Client: The target is the cytochrome b5 heme-binding domain of Chlorella vulgaris nitrate reductase [NADH]: AKSFTMAEVETHTTMESAWFVVDGKVYDATPFLKDHPGGADSILLVAGIDATDEFNAIHSLKAKKQLLEYYIGELA

The starting binder is a nanobody: QLQLVESGGGLVQAGGSMRLSCAASGSPSVYLLGWHRQAPGKQRELVAAIRNEFTYYDDSVKGRFTISRDNTKNTVYLQMNSLKVEDTAVYYCARGRSSYGRKGYWGQGTQVTVSS

The predicted pose of the binder on its target:
């Protein structure tokens, strides 16, 4: 799997490119934002950061399952 | 070294209001900051969080609690209105994980007690 640094992840903080980290795994949520504009605020709250401690509280169970499909690699 | 200092807790009558403050030293303003609480015998739960213009509230506090940030003071506030006895807990300010460290940072906690 591809490896990313937190410095790289931190540059992905917008509707046009939004990444986050959970449990050492990097996710690109950008496609989810385009398909689910009503959920954008919760994703943008954590875009560009390690959201391991907040992810389960912030997102519904359904959204969590969907967002985990956008895995792109591991945090270095 | 990052330090998070909570203040503003205490005893308040049900239906009343209280404002918690979280002062952060040595940290940039772009981090996610959150208030968590832990009632006796319960697990710690995220109550509210803020980062830039984005906020999150637990359903149990929506419409009653407001999180805000004063960037000139590096301080995050939790305004708690219409308090209920079930809001009684130790409230912790926390900063999410960031490029400064590999783990979250937590304050010492401030007790909020809501009497009926």

How does it sit?

Consultant: All structures and outcomes here are computed predictions, untested by experiment. Numbering is sequential along each chain, not an antibody scheme.

In the binder's CDR2, R51 hydrogen-bonds to the target backbone at L44, L45 and A47 and lies against L45 and I49. Binder F54 covers target D41, L44 and L45, while binder L32, in CDR1, meets L45, I49 and E54. The binder's Y56 and framework L46 rest on target A57 and I58. From CDR3, R97 touches target D50 and T52 and forms a salt bridge with D53, and S99 hydrogen-bonds to target E10.

Client: Assume the first round introduces L to M at position 33 and Y to W at position 56. Is binding predicted to drop?

Consultant: No, it's predicted to rise. Binder position 33 has no steady target contact either way. W56 keeps tyrosine's packing against target A57 and I58, but its hydrogen bond moves from the backbone of A57 to that of I58. Binder R97 also gains a salt bridge with D50, and Y100 reaches target M6. The larger ring may suit this nonpolar patch, though neither replacement can be credited alone. Both enter the parent sequence, the best design so far, on which each round builds.

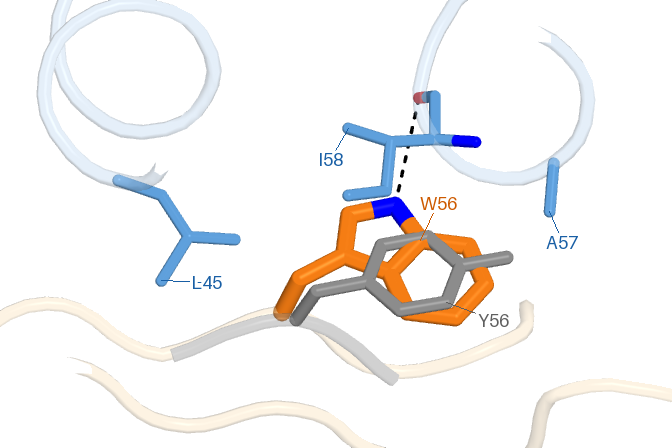
Y to W at position 56 beside target L45, A57 and I58, with the old side chain gray, the new one orange and target residues blue. In every panel, a dashed line is a polar contact in that particular model; the text follows the consensus of the predictions, so the two can differ.

Client: True or false: R to G at position 51, with F to I at position 54, strengthens binding.

Consultant: False; predicted binding gets weaker, and the binder sits differently. Glycine loses arginine's hydrogen bonds to the target backbone and only grazes L45 and I49. Binder I54 still meets target L44 and L45 but no longer D41. Either loss could matter, and the parent sequence stands.

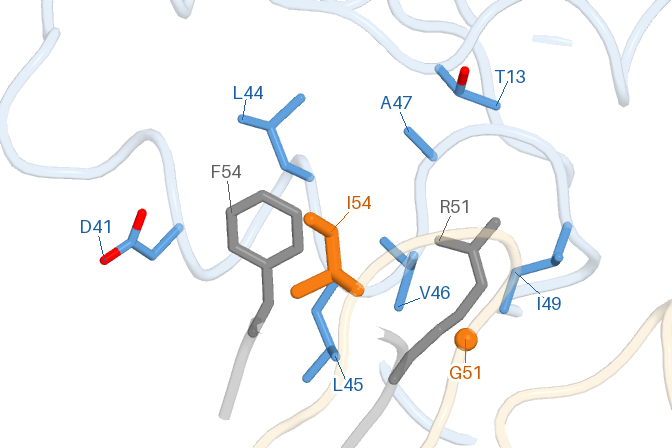
R to G at position 51 and F to I at position 54, near target D41, L44, L45, A47 and I49.

Client: Does I to P at position 50, with R to H at position 97, weaken the interaction?

Consultant: Yes, the predicted interaction weakens greatly, and no reliable pose emerges. In the parent sequence, I50 just brushes target L45, while R97 forms salt bridges with D50 and D53. Histidine is shorter and mostly neutral, and proline could distort the strand leading to binder R51, so either may be responsible.

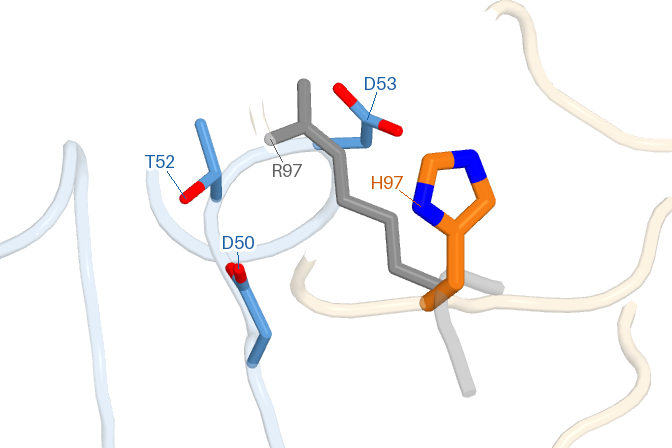
R to H at position 97, overlaid on the parent's pose, with target D50, T52 and D53.

Client: Assume G to Y at position 96 is introduced. Is binding predicted to drop?

Consultant: Yes, sharply, leaving no dependable pose. Binder G96 makes only glancing contact with target E54. There may be no room for a ring here, or CDR3 may need glycine's backbone flexibility.

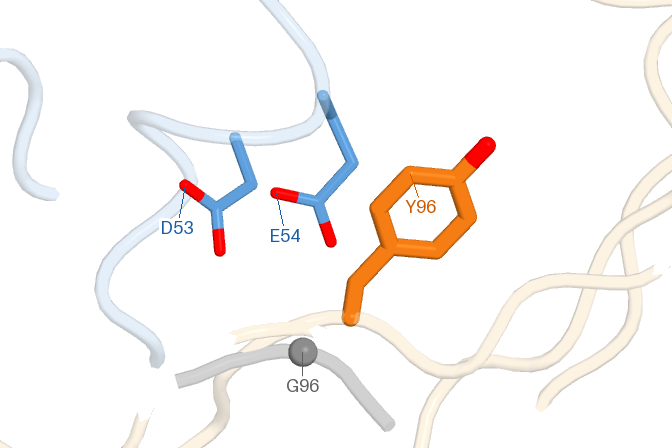
G to Y at position 96, with target D53 and E54.

Client: True or false: R to Y at position 51, with W to R at position 56, strengthens binding.

Consultant: False; modelled binding gets far weaker, and the binder's placement is uncertain. Tyrosine probably cannot reproduce arginine's hydrogen bonds to the target backbone at L44, L45 and A47. Meanwhile, binder R56 puts a charge where tryptophan covers the target's nonpolar A57 and I58.

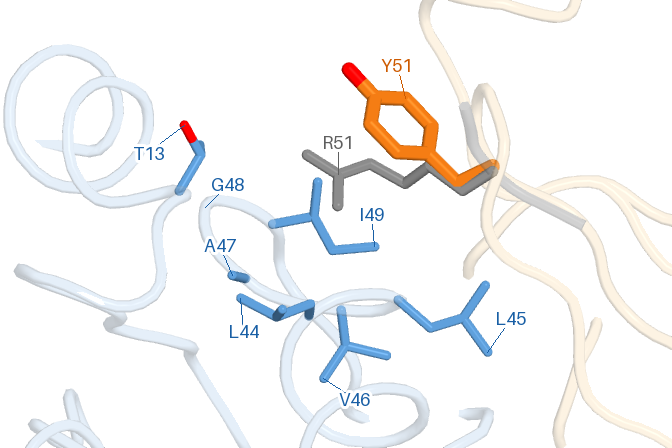
R to Y at position 51, overlaid on the parent's pose, near target L44, L45, A47 and I49.

Client: Does V to G at position 30 weaken the interaction?

Consultant: No, the interaction is predicted to tighten, and G30 joins the parent sequence. Neither residue at this CDR1 position touches the target steadily, and binder R97 loses its packing against T52, so the contacts don't explain the gain. Glycine might let the loop settle more comfortably.

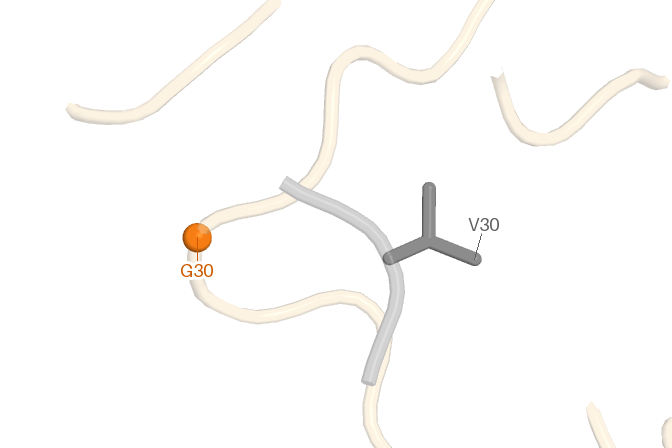
V to G at position 30, with the old binder overlaid on the new pose and no target residue near enough to draw.

Client: Assume the next round brings A to E at position 49. Is binding predicted to drop?

Consultant: Yes, steeply, with no trustworthy pose. Binder A49 lightly touches target L45. Glutamate adds bulk and negative charge beside that leucine, on an already acidic surface, and both are plausibly unwelcome.

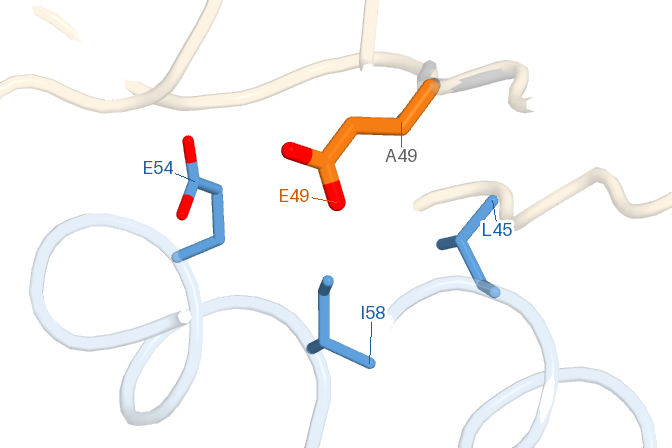
A to E at position 49, overlaid on the parent's pose, with target L45, E54 and I58.

Client: True or false: L to D at position 32, with Y to F at position 100, strengthens binding.

Consultant: False; binding is computed to be much weaker, with no clear pose. In the parent sequence, L32 lies against target L45, I49 and E54, and Y100 against target M6 and L75. Aspartate would trade hydrophobic packing for a like charge near E54. That looks harsher than removing tyrosine's hydroxyl, but this round cannot separate them.

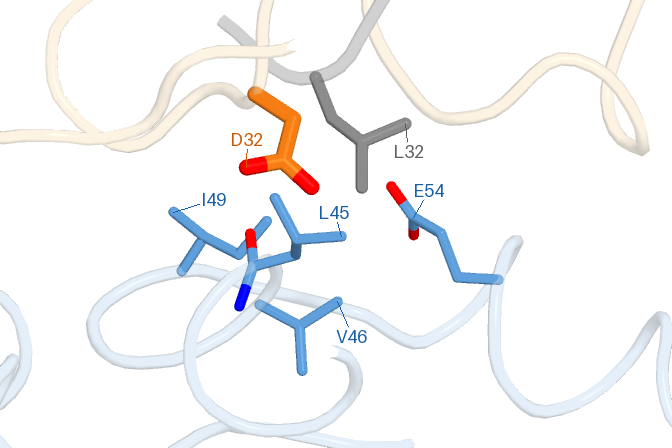
L to D at position 32, with target L45, V46, I49 and E54.

Client: Does R to T at position 51, with G to L at position 96, weaken the interaction?

Consultant: Yes, it is predicted to weaken severely, and the binder cannot be placed reliably. Threonine seems too short to reach the target backbone at L45 and A47 as arginine does. Leucine also adds bulk near target E54, where tyrosine alone fares badly.

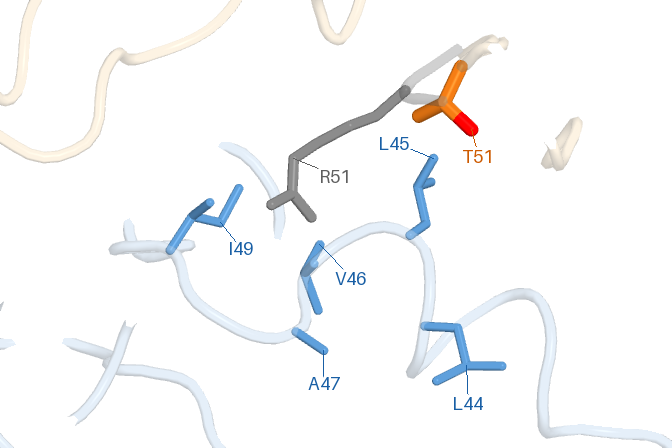
R to T at position 51, near target L45, A47 and I49.

Client: Assume S to W at position 99 and Y to T at position 100 are introduced. Is binding predicted to drop?

Consultant: Yes, it's predicted to drop. Where serine only skims target M6, E10 and D50, W99 packs against M6 and E10 and hydrogen-bonds to E10. Binder L46 and R97 also gain contact with target I58 and T52, respectively. But T100 loses tyrosine's hold on M6 and L75, which may outweigh those additions.

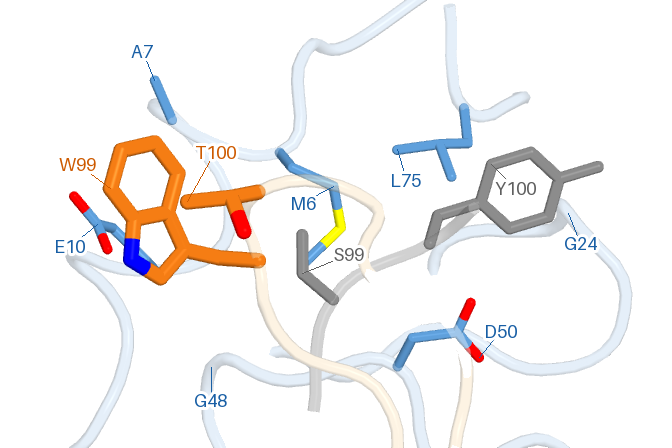
S to W at position 99 and Y to T at position 100, near target M6, E10, D50 and L75.

Client: True or false: A to F at position 49 strengthens binding.

Consultant: False; predicted binding gets far weaker. Alanine's light touch on target L45 gives way to packing against E54, which binder L46 now meets too. Those contacts don't explain the drop. Since glutamate and phenylalanine both fare badly, the position probably needs a small residue.

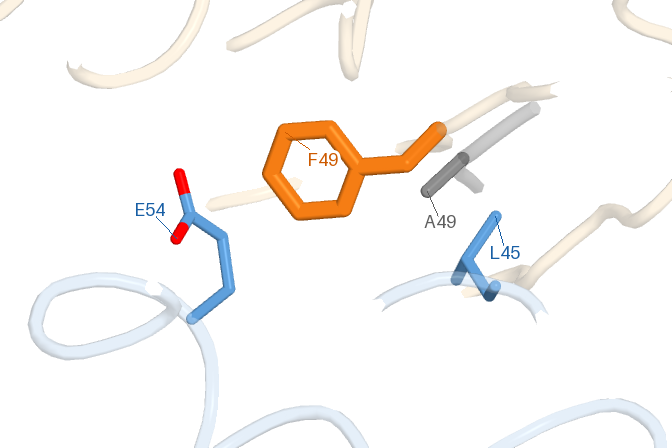
A to F at position 49, with target L45 and E54.

Client: Does R to I at position 51 weaken the interaction?

Consultant: Yes, the modelled interaction weakens drastically, without a credible pose. This round isolates binder position 51. Isoleucine is hydrophobic like target L45 and I49, but its side chain cannot donate hydrogen bonds to the target backbone, suggesting that nonpolar character alone is insufficient.

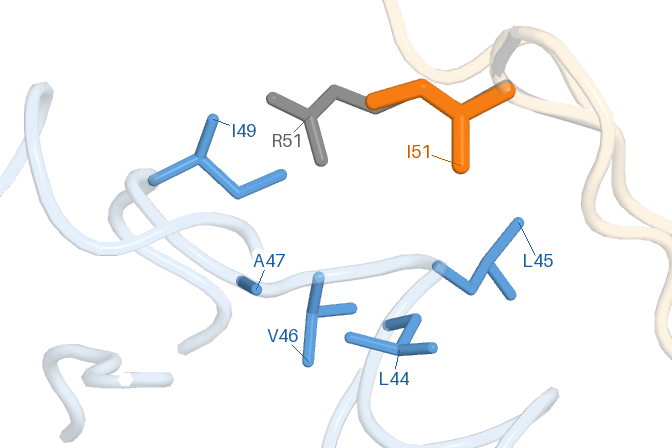
R to I at position 51, overlaid on the parent's pose, near target L45, A47 and I49.

Client: Assume R to V at position 51 instead. Is binding predicted to drop?

Consultant: Yes, by a large margin, and again the pose is unresolved. Valine is smaller still, lacking both arginine's reach across target L45 and I49 and its hydrogen-bonding tip.

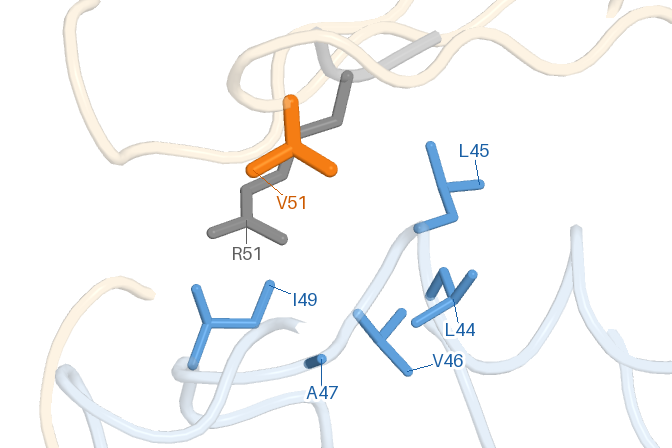
R to V at position 51, near target L45, A47 and I49.

Client: True or false: R to M at position 51, with W to V at position 56, strengthens binding.

Consultant: False; expected binding is far weaker, with no convincing placement. Methionine is long and flexible but lacks arginine's donors. Valine offers less surface than tryptophan to target A57 and I58, and no side-chain hydrogen bond. Both replacements may contribute.

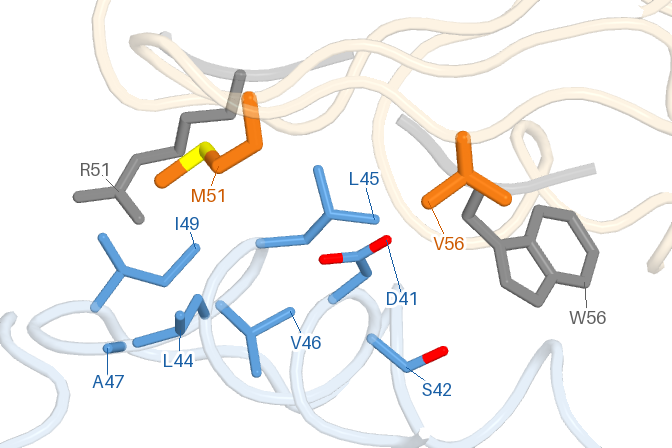
R to M at position 51 and W to V at position 56, with target D41, L44, L45, A47 and I49.

Client: Does R to L at position 51, with R to M at position 97, weaken the interaction?

Consultant: Yes, predicted binding falls heavily, and no firm pose remains. Both binder arginines become nonpolar, removing the groups that bond to the target backbone at L45 and A47 and pair with its D50 and D53.

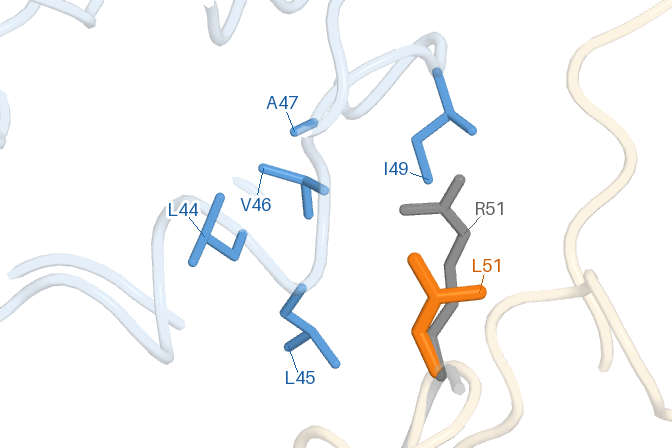
R to L at position 51, overlaid on the parent's pose, near target L45, A47 and I49.

Client: Assume P to I at position 28 and S to V at position 99 are introduced. Is binding predicted to drop?

Consultant: No, it's predicted to rise, and both join the parent sequence. Binder position 28 has no steady contact before or after, and V99, like serine, only skims target M6, E10 and D50.

The differences lie elsewhere. In the binder's framework, Q43 now packs against target H59, R44 makes a backbone hydrogen bond with it, and L46 meets target E54. Binder W56 gives up its A57 packing and I58 hydrogen bond, and R97 its D50 salt bridge. A subtle reseating may explain the gain, but neither replacement can be singled out.

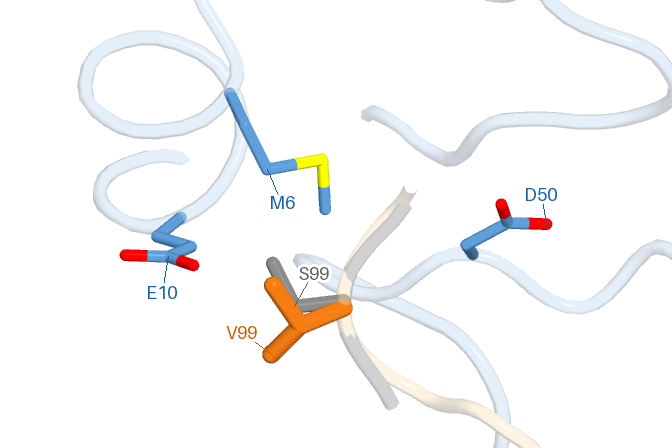
S to V at position 99, with target M6, E10 and D50.

Client: True or false: R to K at position 51, with R to L at position 97, strengthens binding.

Consultant: False; computed binding gets much weaker, with no reliable pose. Lysine keeps the charge but lacks arginine's broad, flat guanidinium group, which probably helps span the target backbone at L45 and A47. Leucine also forfeits the salt bridge to target D53, so lysine's own cost is unclear.

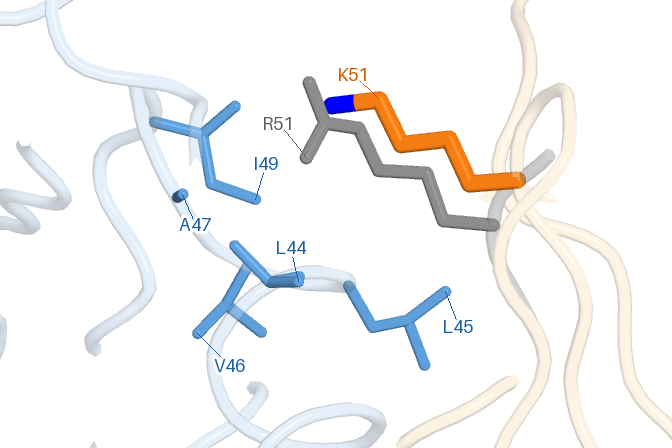
R to K at position 51, near target L45, A47 and I49.

Client: Does Y to H at position 100 weaken the interaction?

Consultant: Yes, it weakens the predicted interaction. Tyrosine rests on target L75, whereas the smaller, more polar histidine only grazes E10. The binder's framework loses its H59 contacts and the backbone hydrogen bond between L46 and target A57. Binder W56 regains its A57 packing and I58 bond, and R97 its D50 salt bridge, apparently without compensating.

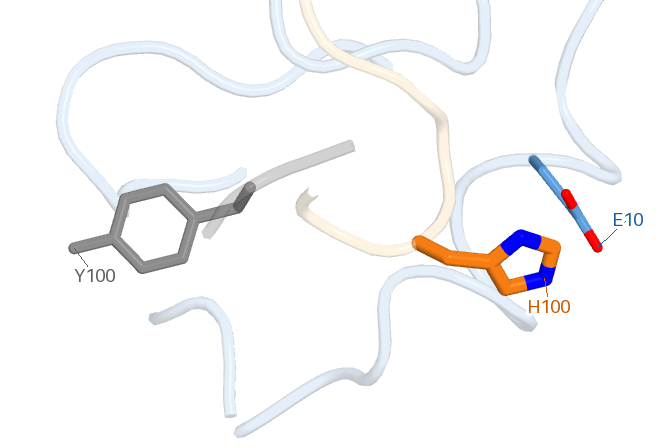
Y to H at position 100, with the old binder overlaid on the new pose, beside target E10.

Client: Which design ranks highest overall?

Consultant: The one carrying I28, G30, M33, W56 and V99, predicted to bind far better than the start, with a confidently modelled interface: QLQLVESGGGLVQAGGSMRLSCAASGSISGYLMGWHRQAPGKQRELVAAIRNEFTWYDDSVKGRFTISRDNTKNTVYLQMNSLKVEDTAVYYCARGRSVYGRKGYWGQGTQVTVSS

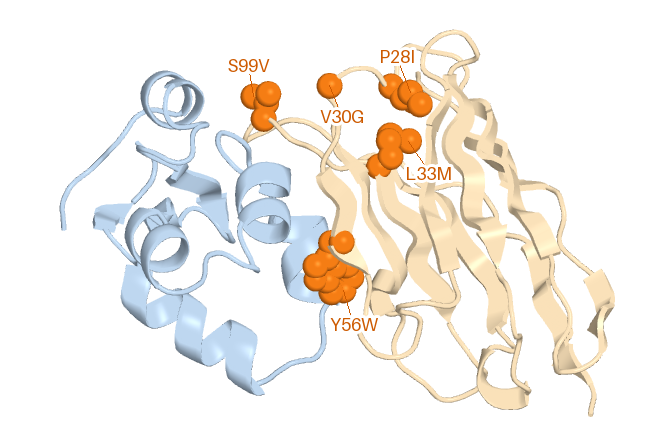
The final complex, with the target pale blue, the binder pale orange and side chains that differ from the start as orange spheres.

Client: What does this target want from a binder?

Consultant: The predictions favor arginine at binder position 51, bonding to the target backbone at L45 and A47, with hydrophobic L32 and F54 covering the patch around L45. They favor tyrosine at 100 against target L75, tryptophan at 56 against I58, and arginine at 97 beside acidic D50 and D53. The evidence for positions 32, 54, 56 and 97 comes only from contacts and paired replacements. Framework Q43, R44 and L46 extend the interface over target A57 to H59.

They disfavor replacing R51, enlarging A49 or G96, and probably adding negative charge near target E54. Extra contacts alone don't ensure better predicted binding, while a residue with no steady contact, such as binder G30, can still help.